# Mutations in a minibinder against an MTTase N-terminal domain

The surface that the binder covers is formed by helices, a short strand and adjoining loops, and mixes nonpolar with charged side chains. It belongs to the MTTase N-terminal domain of tRNA-2-methylthio-N(6)-dimethylallyladenosine synthase from Gluconacetobacter diazotrophicus.

Target sequence: RGLHVITWGCQMNVYDSARMTDVLRPLGYHPVDTPDTADMVILNTCHIRDRAAEKVFSELGRLRLVKEARATEGQQTVLAVAGCVAQAEGKEILARAPFVDIVLGPQTYHRLPEMVARAAR

Starting binder, 81 residues: GPRHIIAFDTPEDASFVVSLILPNFLRRLRGEPLEPPEYEVVGRYDERFERWVREYARRLGVDEEEFLEFVREEFRRQGVL

Computed backbone of the complex, before any changes:
Amino acid sequence: RGLHVITWGCQMNVYDSARMTDVLRPLGYHPVDTPDTADMVILNTCHIRDRAAEKVFSELGRLRLVKEARATEGQQTVLAVAGCVAQAEGKEILARAPFVDIVLGPQTYHRLPEMVARAAR
Amino acid sequence: GPRHIIAFDTPEDASFVVSLILPNFLRRLRGEPLEPPEYEVVGRYDERFERWVREYARRLGVDEEEFLEFVREEFRRQGVL
């Protein structure tokens, strides 16, 4: 299974992205360089950039198209939004991006295996 | 199945989860039919989480015990309790 992690912001998010990758490895996920071939995509967000929320929604729009394109070929894509923007803007994410399967804030990465199993059903 | 999987482990996460539950609580108070939840929650339900729920209820001006029991009902249905 392919995992694509898009990491925004600071060095802490790079560390957190590596931890999410490690947590998913026992489930058979391996890193891939593009969302186009990924069975799971994680957008790991941070508030340190100006207009971080609008950039998140712009990227989610692109990822929606990838998810839809893969669905036409019978492929499922689990889409997660993680990190500080996910924690702060979770309600807005669900309202504007209902195609997002998983929303998790910082420090909940140990829950990913259960969350992925539920989302993938 | 549910469209969204939400994790909680901090007061900010709890506020988010509680905000997803609140519309159905208000429907119940108004005597309206409840809507099926479009989410599943994962996390640990404990006394810490209950303190956050009560604080949220106080800020909203709703009855703490009624709201907490409604949240507990939802968490039982989710299998978290």

Every structure and binding effect described here is computed, not measured. Each variant is built on the best design so far and compared with it. Mutations are always in the binder.

## T10->S and F16->L

If T10->S in a loop and F16->L in helix 1 were made, binding would probably be compromised. Neither the starting design nor this variant has a reliable placement on the target, so contacts cannot explain the decline.

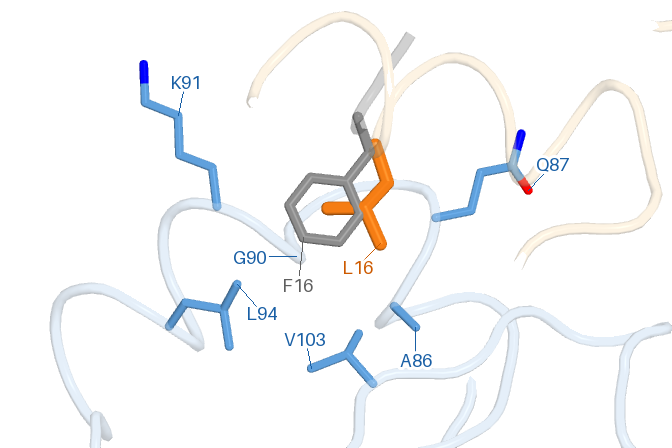
F16->L, with the old side chain gray, the new one orange and target residues, including G90, K91 and L94, blue. In every panel, a dashed line is a polar contact in that particular model; the discussion ignores those that don't recur across predictions.

## A7->P and V18->L

When A7->P in strand 1 and V18->L in helix 1 are modeled, the complex is essentially unaffected. Proline removes a backbone hydrogen-bond donor and leucine adds bulk, but the binder's position stays uncertain. Neither mutation is kept.

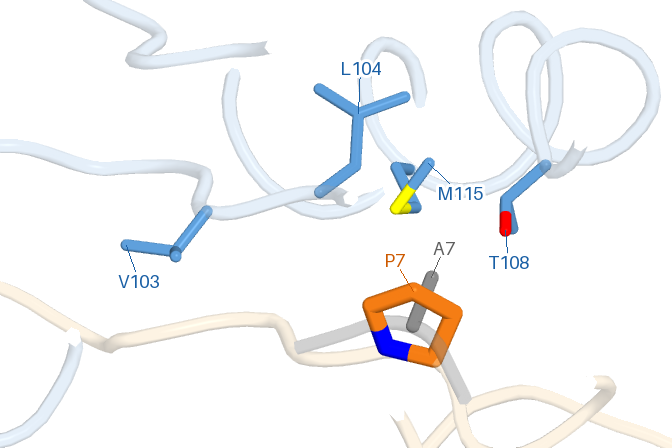
A7->P with target residues V103, L104, T108 and M115.

## I5->R, D9->V, D13->N and V42->Q

With I5->R, D9->V, D13->N and V42->Q in the binder, predicted affinity falls. Two nonpolar strand residues become polar and two acidic groups disappear, but there is no dependable interface on which to judge them. The starting design stands.

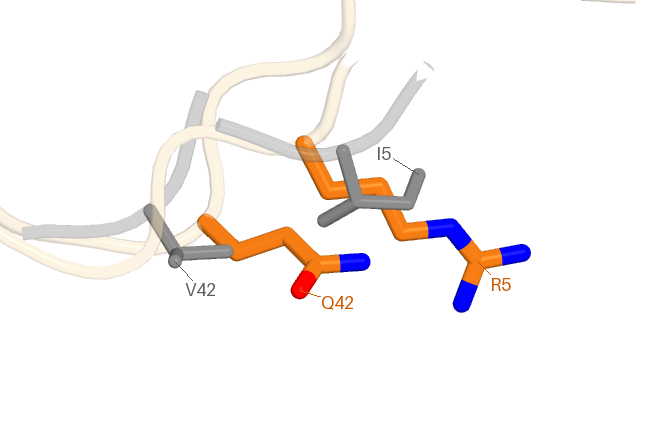
I5->R and V42->Q, with the old binder laid onto the new pose and no target residue near enough to draw.

## I6->V, F16->L, R44->E and V80->I

Making I6->V, F16->L, R44->E and V80->I would probably improve binding. A defined interface emerges, in which L16 of binder helix 1 rests against target G90, K91 and L94. V6 in binder strand 1 grazes target L94, V103 and M115. In the binder's loops, E44 lightly touches target R111, and I80 makes no lasting contact.

Leucine may fit the target helix better than phenylalanine, and glutamate may relieve repulsion from target R111. However, F16->L also occurs in the unfavorable variant with T10->S, and no single mutation can be credited. All four are carried forward.

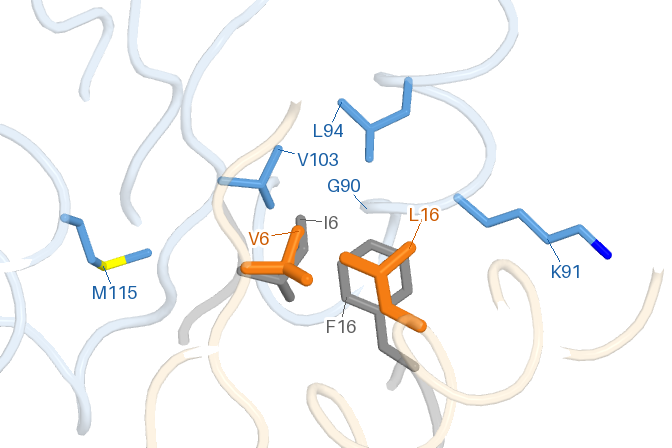
F16->L and I6->V with target residues G90, K91, L94, V103 and M115.

## R3->M, I5->L, D9->A and V41->Y

Modeling R3->M, I5->L, D9->A and V41->Y destabilizes the complex. Beforehand, binder I5 forms a backbone-to-backbone hydrogen bond with target D101 and nestles against I102, M115, R118 and A119. Binder D9 makes a salt bridge with target R111, while binder R3 and V41 only brush target D101 and R118, respectively.

The variant has no reliable placement and is dropped. Alanine cannot make the salt bridge, and leucine's different branching may fit less well at position 5.

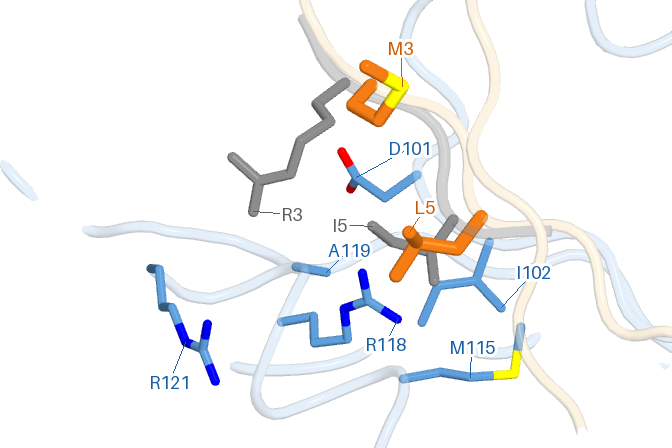
I5->L and R3->M with target residues including D101, I102, M115 and R118.

## V6->W and E12->L

Putting V6->W and E12->L into the binder lowers predicted affinity sharply. Binder V6 initially skims target L94, V103 and M115, and binder E12 in helix 1 lies against target Q87. Afterward, the interface is undefined. Tryptophan may be too large for the space around valine, although the loss of a polar neighbor for Q87 could also matter.

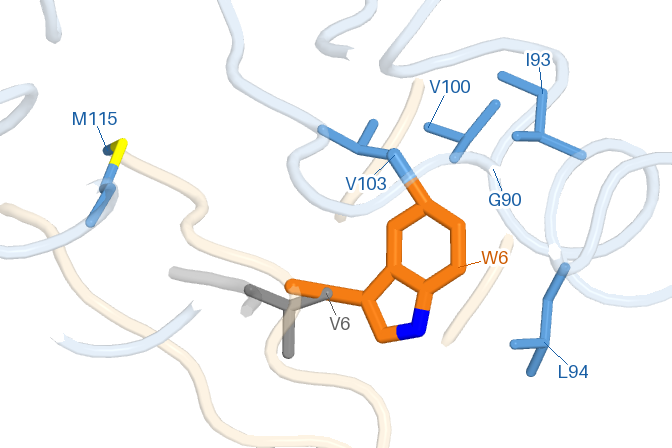
V6->W with target residues including I93, L94, V103 and M115.

## I5->Y and E44->D

If I5->Y and E44->D were made, binding would probably be severely compromised. The close fit of binder I5 against target I102, M115, R118 and A119 gives way to an uncertain arrangement. E44->D retains the charge at a position that only grazes target R111, so the bulky tyrosine seems the likelier cause.

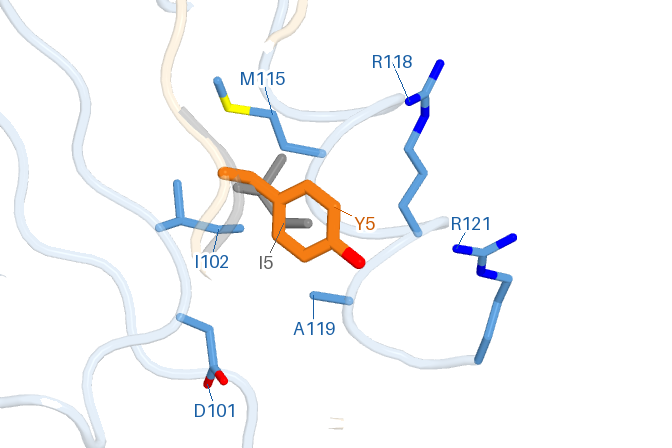
I5->Y with target residues including I102, M115, R118 and A119.

## V18->L and D63->S

When V18->L and D63->S are modeled, the complex is stabilized. Neither helix position 18 nor loop position 63 touches the target consistently, before or after, so contacts do not explain the gain. Leucine favors helices more than valine does and might steady helix 1, though it brings no gain alongside A7->P in the starting design. Both mutations join the best design so far.

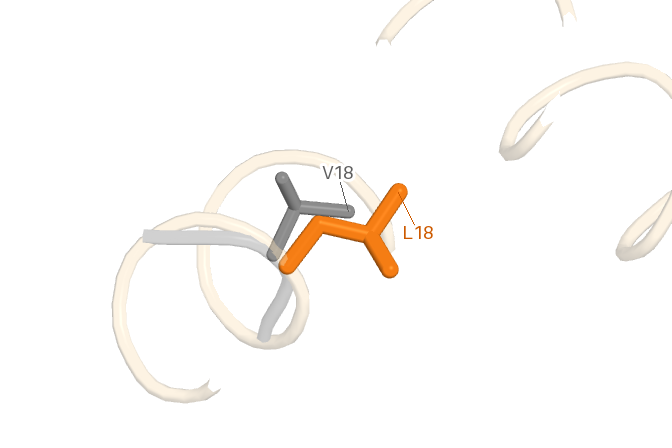
V18->L, with no target residue close enough to show.

## E12->V and E40->G

With E12->V and E40->G in place, predicted affinity falls steeply. Binder V12 still rests on target Q87, but in strand 2 the salt bridge from binder E40 to target R118 dwindles to a faint contact with glycine. Binder I5 also loses its packing against target I102.

New contacts do not compensate: binder D9 packs against target R111, and binder D13 hydrogen-bonds to target T108 and the backbone of G105. The missing charge pair, perhaps with a more flexible strand, plausibly accounts for the decline.

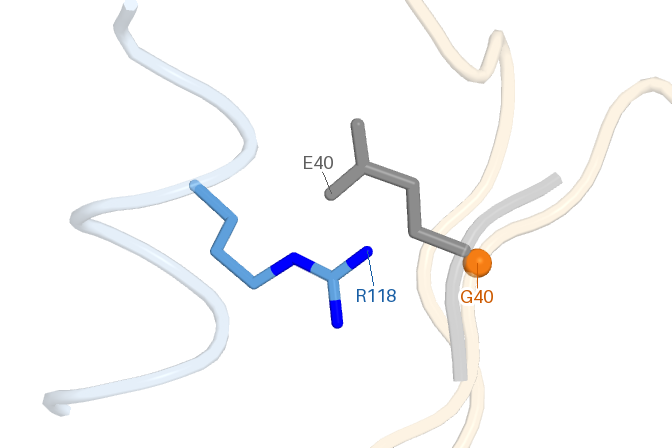
E40->G with target residue R118.

## E40->G and V42->D

Introducing E40->G and V42->D would probably weaken binding greatly. Both sit in binder strand 2, where E40 pairs with target R118 and V42 lies against target R111, E114, M115 and R118. The variant adopts no dependable position. Besides removing the salt bridge, it puts a negative charge where valine meets target M115 and the acidic E114, which is likely unfavorable.

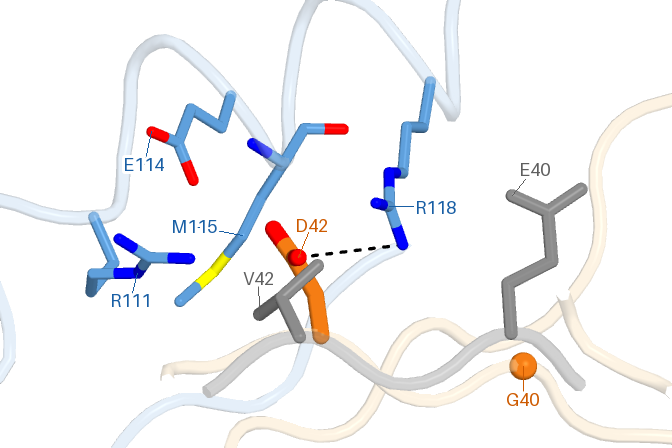
V42->D and E40->G with target residues R111, E114, M115 and R118.

## P2->K, D13->T, L20->V and G43->L

Modeling P2->K, D13->T, L20->V and G43->L strongly destabilizes the complex. In the best design so far, binder P2 rests on target P98 and binder L20 on target L94. Binder D13 skims target G105 and T108, and binder G43 skims target R111. None of these contacts can be established in the variant. Valine may not reach L94, and leucine may strain the loop at position 43, but the effects cannot be separated.

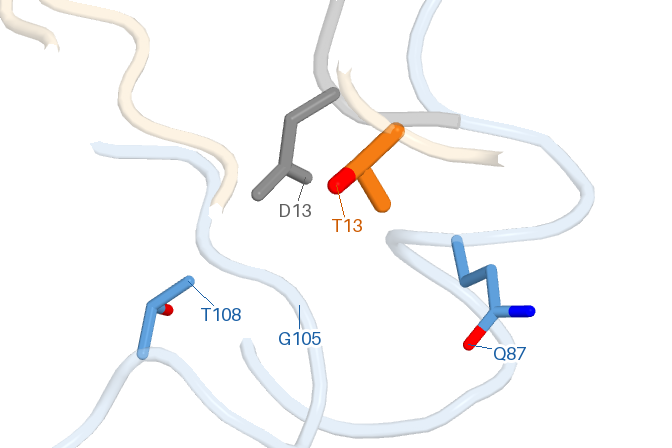
D13->T with target residues Q87, G105 and T108.

## H4->Y, E12->Q, V42->R and G43->W

When H4->Y, E12->Q, V42->R and G43->W enter the binder, predicted affinity drops markedly. H4 in binder strand 1 originally lies against target L94 and P98 and hydrogen-bonds to the backbone of V100. The mutated binder has no clear placement. Tyrosine may not reproduce the geometry of that bond, and arginine at position 42 may be repelled by target R111 and R118. The other two mutations could contribute as well.

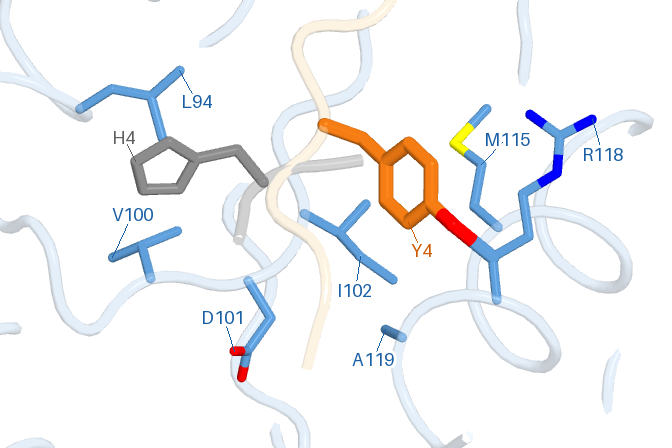
H4->Y with target residues including L94, V100, D101 and I102.

## I21->A and L60->E

If I21->A and L60->E were made, binding would probably improve. These positions, in helices 1 and 2 respectively, have no persistent target contact in either design. Both lose a large nonpolar side chain, so an effect through the binder's own fold is possible, but the contacts offer no explanation. Both mutations are carried forward.

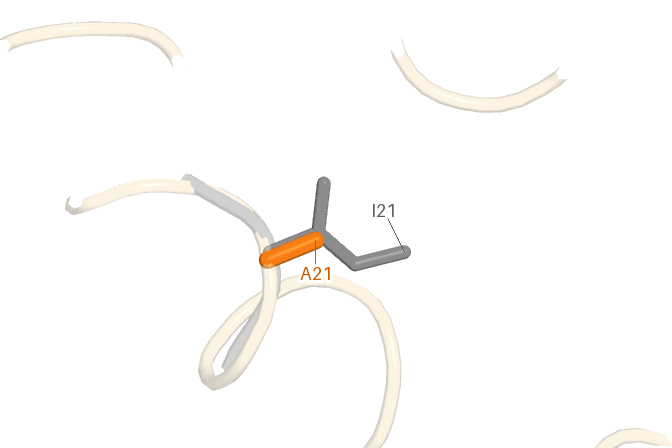
I21->A, with no target residue within drawing range.

## I5->V and V6->W

When I5->V and V6->W are modeled, the complex is greatly destabilized. The binder no longer has a well-defined position. Valine shortens the side chain that meets target I102, M115, R118 and A119, while tryptophan may crowd target L94 and V103. Both variants containing V6->W fare very poorly, which suggests a size limit without proving one.

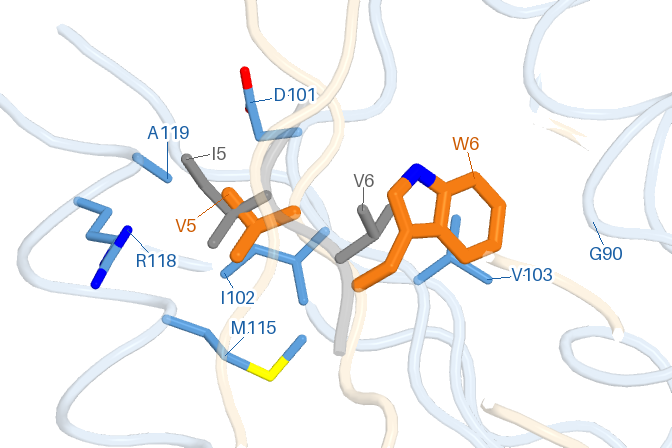
I5->V and V6->W with target residues including I102, V103 and M115.

## H4->F and V42->Y

Putting H4->F and V42->Y into the binder causes a large fall in predicted affinity. The interface becomes uncertain. Phenylalanine's side chain cannot replace the hydrogen bond from binder H4 to the backbone of target V100. Tyrosine may also be too bulky for valine's place among target R111, E114, M115 and R118.

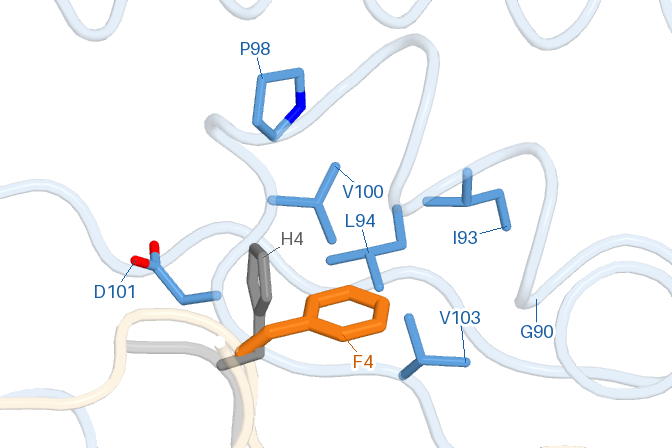
H4->F with target residues including L94, P98 and V100.

## V6->I and Y39->F

Making V6->I and Y39->F would probably leave binding about the same. Isoleucine, the starting residue at position 6, grazes target L94, V103 and M115 just as valine does. Neither aromatic residue at position 39 in strand 2 engages the target steadily. Binder L16 regains packing against target L94, without evident benefit, and the mutations are not kept.

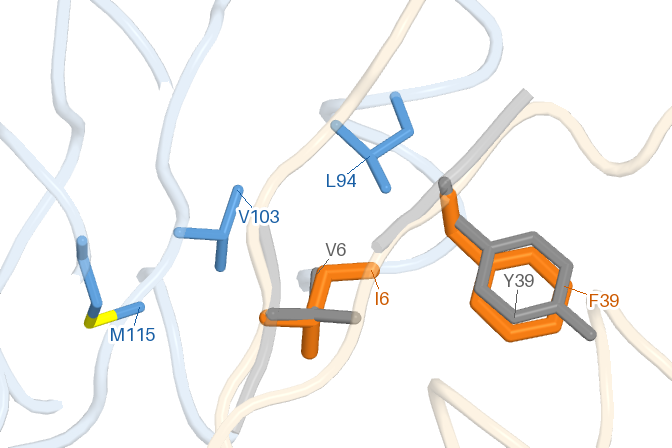
V6->I and Y39->F with target residues L94, V103 and M115.

## The resulting design

The best design overall carries I6->V, F16->L, V18->L, I21->A, R44->E, L60->E, D63->S and V80->I. It is predicted to bind far better than the starting design, with moderate confidence in its interface.

Final sequence: GPRHIVAFDTPEDASLVLSLALPNFLRRLRGEPLEPPEYEVVGEYDERFERWVREYARREGVSEEEFLEFVREEFRRQGIL

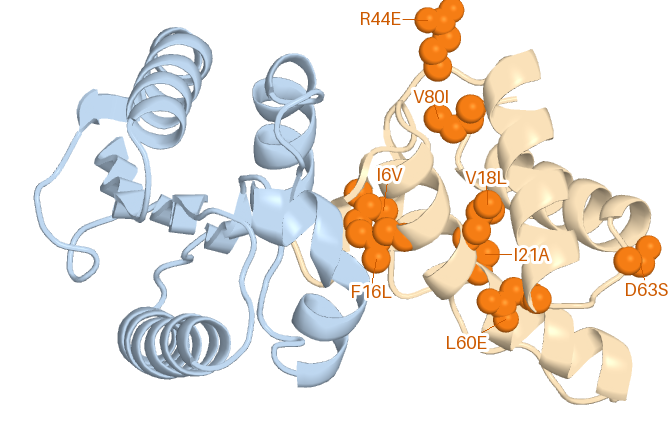
The whole final complex, with the target pale blue, the binder pale orange and side chains that differ from the start as orange spheres.

## What the target wants from a binder

The predictions favor a binder strand that hydrogen-bonds to the target backbone at V100 and D101. On that strand, they favor histidine at position 4, isoleucine at 5 against target I102 and M115, and valine or isoleucine at 6. On strand 2, a compact valine at 42 fits against the target helix spanning R111 to R118, and the backbone of binder V41 hydrogen-bonds to target R118.

Acidic binder residues D9 and E40 pair with target R111 and R118, respectively. Binder helix 1 completes the interface, placing E12 on target Q87, L16 on target G90, K91 and V103, S19 on target K91, and L20 on target L94. Positions away from the interface also appear to matter.

The predictions disfavor variants that replace binder H4 or I5, put tryptophan at 6, remove the charge at 9 or 40, or place a polar or bulky residue at 42. Because every variant combines mutations, each of these preferences remains an inference.